Design review of a minibinder against a Methylococcaceae acetyltransferase

The binder covered a surface built from short helices and neighbouring loops on an acetyltransferase from Methylococcaceae, annotated as belonging to the group that includes ribosomal protein N-acetylases. That surface mixed nonpolar side chains with several acidic ones, and the 75-residue binder faced it mainly with its third and fourth helices. All structures and outcomes described here were predicted by computation, and none was checked by experiment.

Target sequence: MQLSEIKTNRTVLRPFSENDAIVSFSWFGDPEVMKFTPNGPDAALEDTVARIAHYQEHHEQHGYAKWIILERDSMKPMGDAGPMYFPECQHFELGYRLLPEYWNKGFATEVASAWVRECFHRLDFKILIAFTHPGNLASIRVLEKVGFKFSHREYLMGMKSMVYQLTSYLSD

Starting binder sequence: SKEEIAEELKKAVKKIDEKAVSKLLSELTNGEELEFFKKYFAYRLKYIKEHPDSEKAKKILEKLFRIIKILAKRQ

A model of the two together, with the target as the first chain:
């Protein structure tokens, strides 16, 4: 049975739906939120519609994807987080994004930790990677708090990235 | 028209008139989407009010105008 929801202390994560496009364009189209992504912010709503469709397809095929993050009590959208399969590296990449009003309040660590538990316990992943820009000090701090270890630097999608890795604590 | 509502909303945003912004948003959207954008605009209007001449405030204003345009063009 596929997982349809992840609850944390302060959030609920669920798969994207097509009705999320305009709301999520608020962060996918935001240069500040998307500053350190390889392709930058979505230029138009149609780009976000396509991005969501890609996440929906990935979820239907694999049972995981980037999911929308909602405030637990109000159900208001906050951002997105989740693993995606990265065929070029044959690895699972974990990412997270939040609207600026939720930064520096522990939400990124909270949702990333929850996804790590799902990835290792339910999805039986053995290794997770994360890519982050060397200047994204906040993201680096979150990765370290969750337990990721720096691995190496790599040019990825035309961007110099720091590659972090987390090996499952359940293997052996 | 929705175009007229969008222009009034842009004016309300420039004036930092939160009450007018909330009312005019309710003419472009509804339900959970409306409640999201009420909070989204309010948070950003507070920043603009506190930092009116900053480069970040200008970028935020441009972002709000793009969202207004999207909401107004939708059926």
């Amino acid at each position: 049975m596929q997982l349809s929801e992840i609850k944390t202390n302060r959030t609920v994560l669920r798969p994207f739906s097509e009705n999320d496009a305009i709301v999520s364009f608020s962060w996918f189209g935001d240069p500040e939120v998307m500053k350190f992504t390889p392709n930058g912010p979505d230029a138009a709503l149609e780009d976000t519609v396509a991005r969501i469709a890609h996440y929906q397809e990935h979820h239907e095929q694999h049972g995981y994807a980037k999911w929308i993050i909602l405030e637990r009590d109000s159900m208001k959208p906050m951002g997105d987080a989740g693993p995606m399969y990265f065929p070029e590296c044959q690895h699972f990449e974990l990412g997270y994004r939040l609207l600026p009003e939720y930064w520096n309040k522990g939400f990124a660590t909270e949702v990333a930790s929850a996804w790590v538990r799902e990835c290792f316990h339910r999805l039986d992943f053995k290794i997770l990677i994360a890519f982050t820009h060397p200047g994204n000090l906040a993201s680096i701090r979150v990765l370290e708090k969750v337990g990721f270890k720096f691995s190496h630097r790599e040019y990825l999608m035309g961007m110099k990235s720091m590659v972090y890795q987390l090996t499952s604590y359940l293997s052996d | 028209s929705k175009e007229e509502i969008a222009e009034e909303l842009k004016k309300a945003v420039k004036k930092i008139d939160e009450k007018a912004v909330s009312k005019l948003l309710s003419e472009l959207t509804n339900g959970e989407e409306l409640e999201f954008f009420k909070k989204y605009f309010a948070y950003r209007l507070k920043y603009i009010k506190e930092h009116p001449d900053s480069e970040k405030a200008k970028k935020i204003l441009e972002k709000l105008f793009r969202i207004i345009k999207i909401l107004a063009k939708r059926q």

In the starting model, binder F36, F37 and I70 lay against a largely nonpolar stretch comprising target I22, V23, F25, S26, L45, P77 and L99. Binder K39, R44, K56 and K63 formed salt bridges with target E71, E101, E32 and D30, respectively. Each variant made one change to the parent, meaning the best design up to that point, and was judged against it.

Variant 1. F37H, in the binder's third helix, was predicted to be very harmful. The phenylalanine had rested against target I22 and V23, whereas the histidine variant could not be placed on the target with confidence. Histidine keeps a flat ring but is smaller and more polar, so it was probably a poor partner for two aliphatic side chains that offer no hydrogen bonds. The starting design remained the parent.

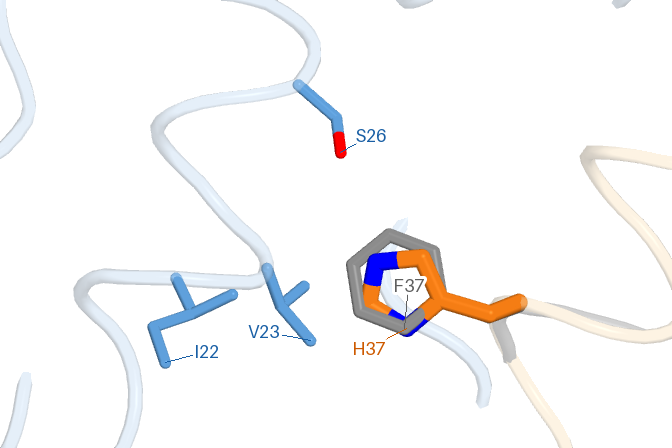
F37H, laid onto the earlier design's pose, near target I22, V23 and S26, with the old side chain gray, the new one orange and target residues blue. Here and below, any dashes link polar atoms that lie close in one sampled model; the text follows the consensus of the predictions, so the two can differ.

Variant 2. R44H, further along the same helix, was also predicted to do great harm. The arginine had formed a salt bridge with target E101, and with histidine in its place the model found no reliable binding arrangement. Histidine is shorter and mostly uncharged at neutral pH, which suggested that this acidic part of the target called for reach, positive charge or both. The change was dropped.

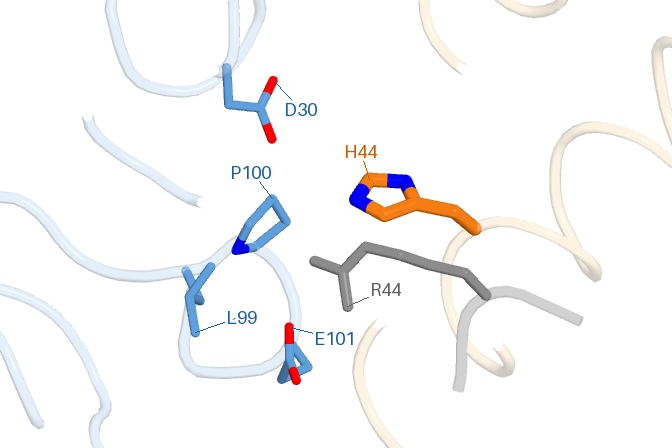
R44H beside target D30, L99, P100 and E101.

Variant 3. For K63H, in the fourth helix, the prediction was a large improvement. The lysine had touched only target D30, through a salt bridge. The histidine nestled against target F25, S26, G29, D30 and P31 and hydrogen-bonded to the backbone of S26 and G29. A compact polar ring seemed to suit this spot, where a target helix ends and glycine leaves the backbone accessible. Elsewhere, binder Y40 gained a hydrogen bond to the backbone of target S26, while binder K39 lost contact with target K76 and took over the salt bridge to target E101 from binder R44. This variant became the parent.

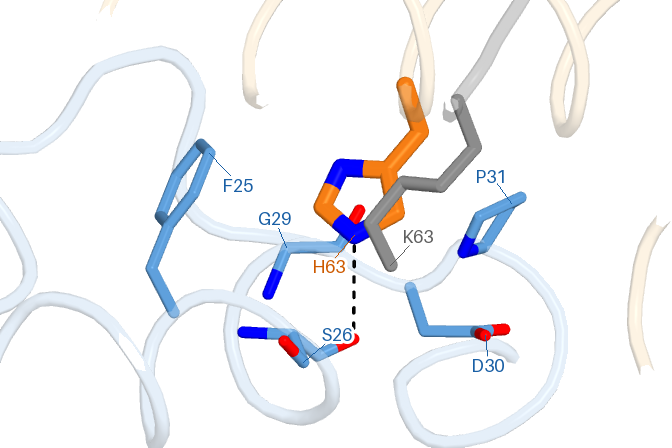
K63H among target F25, S26, G29, D30 and P31.

Variant 4. R44A came out as harmful in the prediction. In the new parent, the arginine formed salt bridges with target D30 and E32 and leaned against target P100. Alanine made no lasting contact, and binder H63 also lost touch with target P31. Together with the histidine result, this pointed to a need for a long, positive side chain at position 44, even though its acidic partners had shifted between parents. R44 was kept.

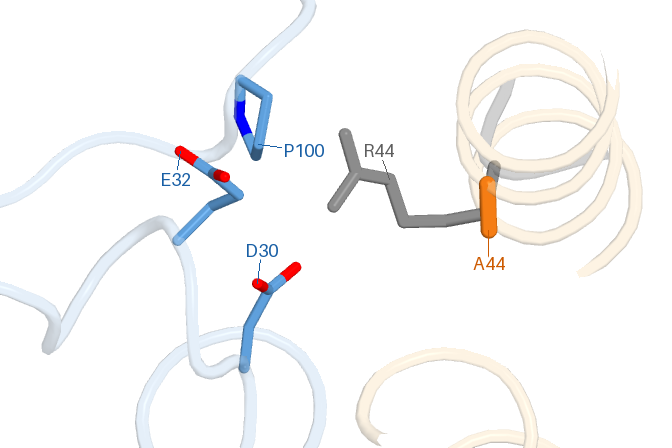
R44A with target D30, E32 and P100.

Variant 5. Y40H, in the third helix, was predicted to be helpful. The tyrosine had contacted target S26 and L99 and hydrogen-bonded to target D30 and the S26 backbone. Histidine kept the contact with S26, gave up the rest and formed a hydrogen bond to target E101, while binder K39 lost its salt bridge to that glutamate. The smaller ring may have been easier to accommodate, but the contacts did not clearly explain the gain. The change was carried forward alongside H63.

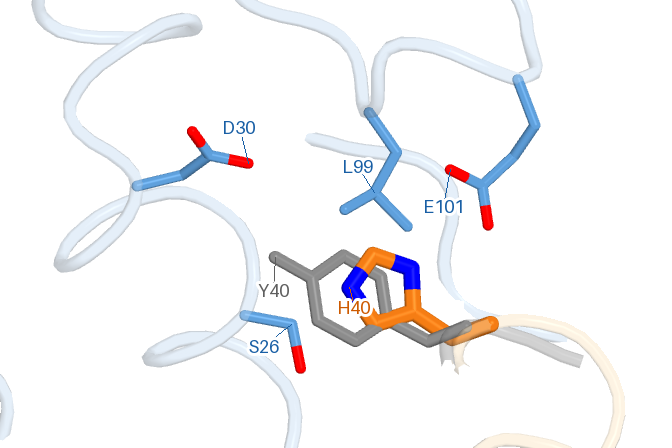
Y40H near target S26, D30, L99 and E101.

Variant 6. A strongly harmful effect was predicted for H63R. Arginine still hydrogen-bonded to the target backbone, at F25 and G29, and touched G29 and D30, but it lacked the histidine's close fit against F25, S26 and P31. Binder H40 lost its hydrogen bond to target E101 and binder I67 came away from target F25, although binder R66 gained a bond to the backbone of target A43. Since both lysine and arginine fared much worse than histidine, the ring's shape probably mattered more here than a positive charge near D30. The parent retained H63.

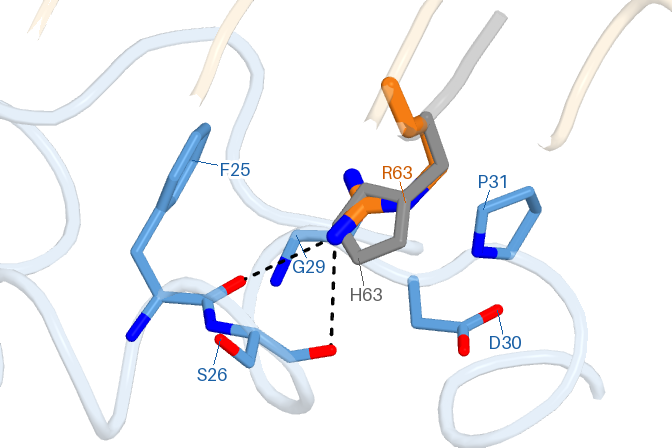
H63R alongside target F25, S26, G29, D30 and P31.

Variant 7. The model rated K56M, in the fourth helix, as helpful. Lysine had formed a salt bridge with target E32, whereas methionine lay against both E32 and target P31. Around it, binder I60 met P31, binder Y47 met E32 and binder K39 returned to target E101, though binder H40 lost its hydrogen bond there. A flexible nonpolar side chain plausibly covered the proline ring and helped this edge of the interface close, outweighing an exposed salt bridge. The design carrying H40, M56 and H63 became the parent.

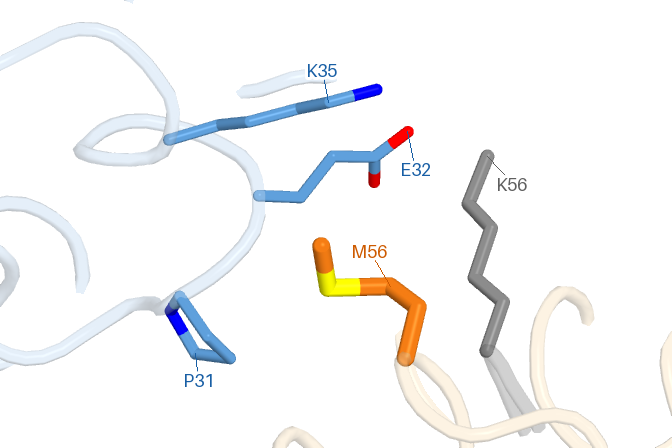
K56M next to target P31, E32 and K35.

Variant 8. H40Y, which restored the original residue, was predicted to be harmless, with no clear gain either. Histidine in this parent touched only target S26. Tyrosine regained the contact with target L99 and the hydrogen bonds to target D30 and the S26 backbone. Binder H63 added a bond to the backbone of target F25, and binder R66 lost its bond to target A43. The earlier advantage of histidine therefore seemed to depend on its surroundings, perhaps on the bond to target E101 that had since disappeared. H40 stayed.

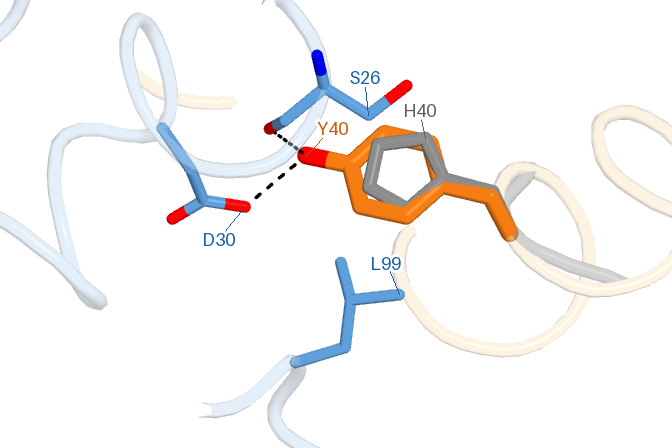
H40Y with target S26, D30 and L99.

Variant 9. M56E was predicted to harm the design. Methionine had covered target P31 and E32, but glutamate held no stable contact. Binder Y47, K39 and R66 also lost their interactions with target E32, E101 and A43, respectively. A negative side chain was likely repelled by E32 and offered little nonpolar surface to the proline, a reading consistent with methionine beating both charged residues tried here. The parent was unchanged.

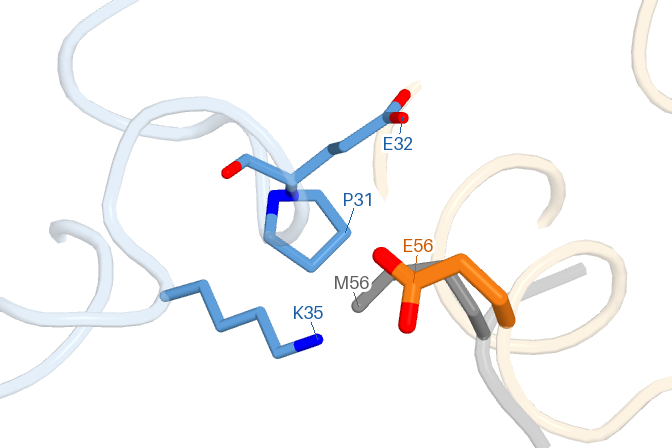
M56E near target P31, E32 and K35.

Variant 10. Y43L, in the third helix, appeared harmless in the model, leaving the design about level with the parent. Leucine lay against target E101 just as tyrosine had. That contact apparently required neither an aromatic ring nor a hydroxyl group. With nothing gained, Y43 was retained.

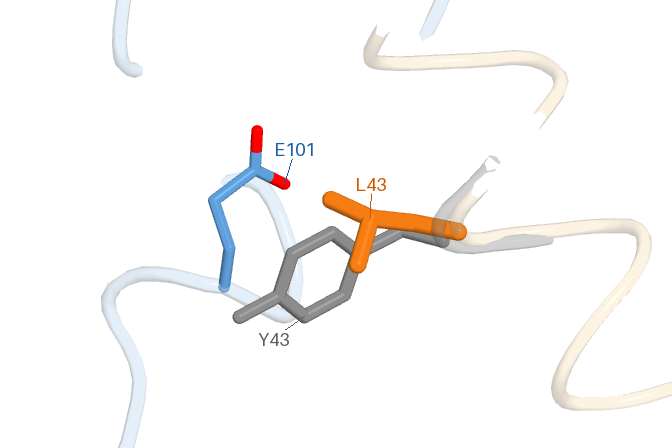
Y43L beside target E101.

Variant 11. Q75G, at the binder's C-terminus, was predicted to make little difference. Neither glutamine nor glycine had a persistent contact with the target, so removing the side chain presumably cost little. Binder K39 lost its contact with target E101 without an evident penalty. The change was not adopted.

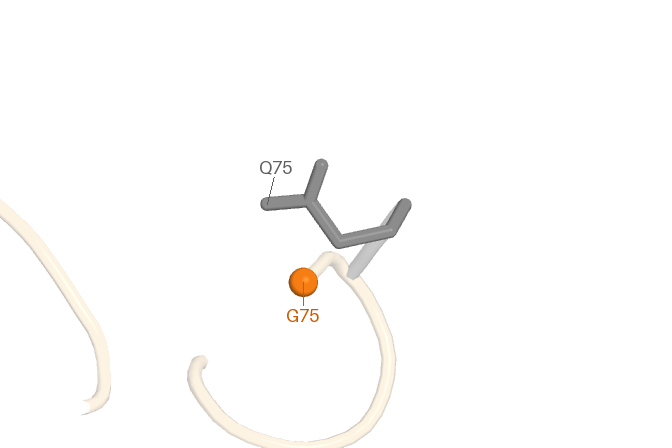
Q75G, with no target residue close enough to be drawn.

Variant 12. The prediction for R74F, in the binder's terminal loop, was neutral. Arginine had touched target I22, and phenylalanine touched target L45 instead. Exchanging one peripheral contact for another, on a tail that was probably flexible, seemed to offer no net benefit even with a more hydrophobic side chain. The parent kept R74.

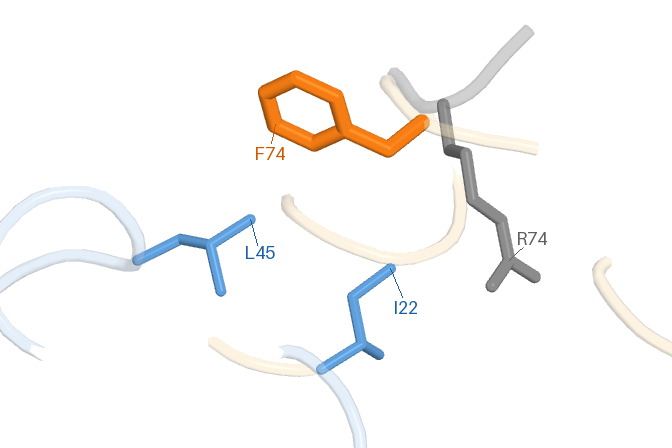
R74F near target I22 and L45.

Variant 13. F36L, in the third helix, was predicted to be harmless. Phenylalanine had spanned target V23, S26, P77 and L99, while leucine reached only V23 and P77. Binder F37 lost contact with V23, and binder H40 gained a hydrogen bond to the S26 backbone. A smaller hydrophobic side chain apparently covered enough of this patch, but it brought no improvement and F36 was kept.

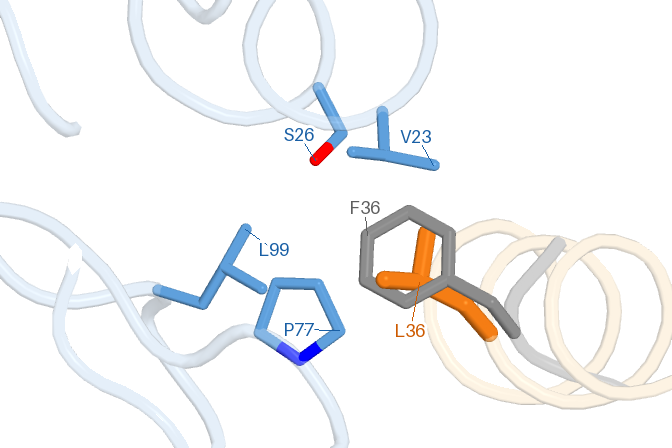
F36L among target V23, S26, P77 and L99.

Variant 14. Neither help nor harm was predicted for K59S, in the fourth helix. Serine touched target P31 as lysine had, and no other contacts changed. The lysine's charge and length thus seemed dispensable, perhaps because the contact came from the part of the residue nearest the backbone. K59 remained in the parent.

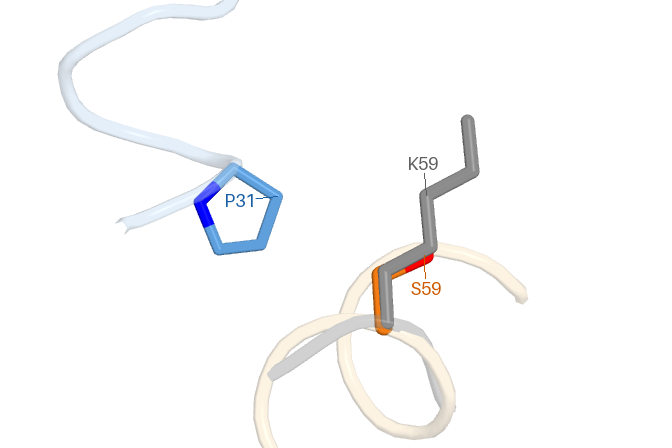
K59S next to target P31.

Variant 15. F36K was predicted to be severely harmful. Lysine still touched target P77 and L99 and formed a salt bridge with target E101, but it lost the phenylalanine's contacts with target V23 and S26. Because leucine had been tolerated without reaching S26, the likely causes were the uncovering of V23 and the placement of a charge in a nonpolar patch. The new salt bridge did not compensate, and the change was rejected.

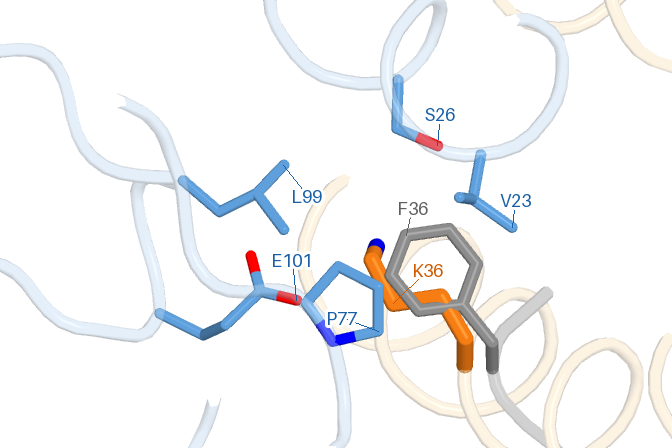
F36K with target V23, S26, P77, L99 and E101.

The best design overall was variant 7, which combined K63H, Y40H and K56M. It was predicted to be far better than the starting binder, and its interface was modelled with confidence.

Final binder sequence: SKEEIAEELKKAVKKIDEKAVSKLLSELTNGEELEFFKKHFAYRLKYIKEHPDSEMAKKILEHLFRIIKILAKRQ

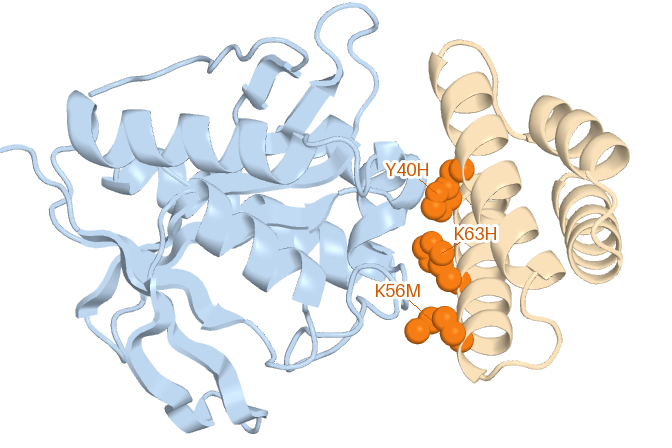
The whole final complex, with the target pale blue, the binder pale orange and the side chains that differ from the start shown as orange spheres.

For this target, the predictions favored hydrophobic residues at binder positions 36 and 37, covering target I22, V23, P77 and L99. Phenylalanine served at both, and leucine was acceptable at 36. They favored histidine at binder 63, fitted against target F25, S26 and G29 to P31 with hydrogen bonds to the backbone, as well as arginine at 44 facing target D30 and E32, and methionine at 56 over target P31. Binder 40 accepted histidine or tyrosine once M56 was present, and positions 43, 59, 74 and 75 each tolerated the one alternative tried. Binder R66, I67 and I70 also lined the final interface, around target F25, but were never varied.

The predictions argued against polar or charged replacements in the hydrophobic pair, shorter side chains at 44, long basic ones at 63 and an acid at 56. Despite the target's many acidic residues, close fit was favored over a salt bridge at positions 36, 56 and 63, and position 44 was the one place tested where the results pointed to a need for positive charge.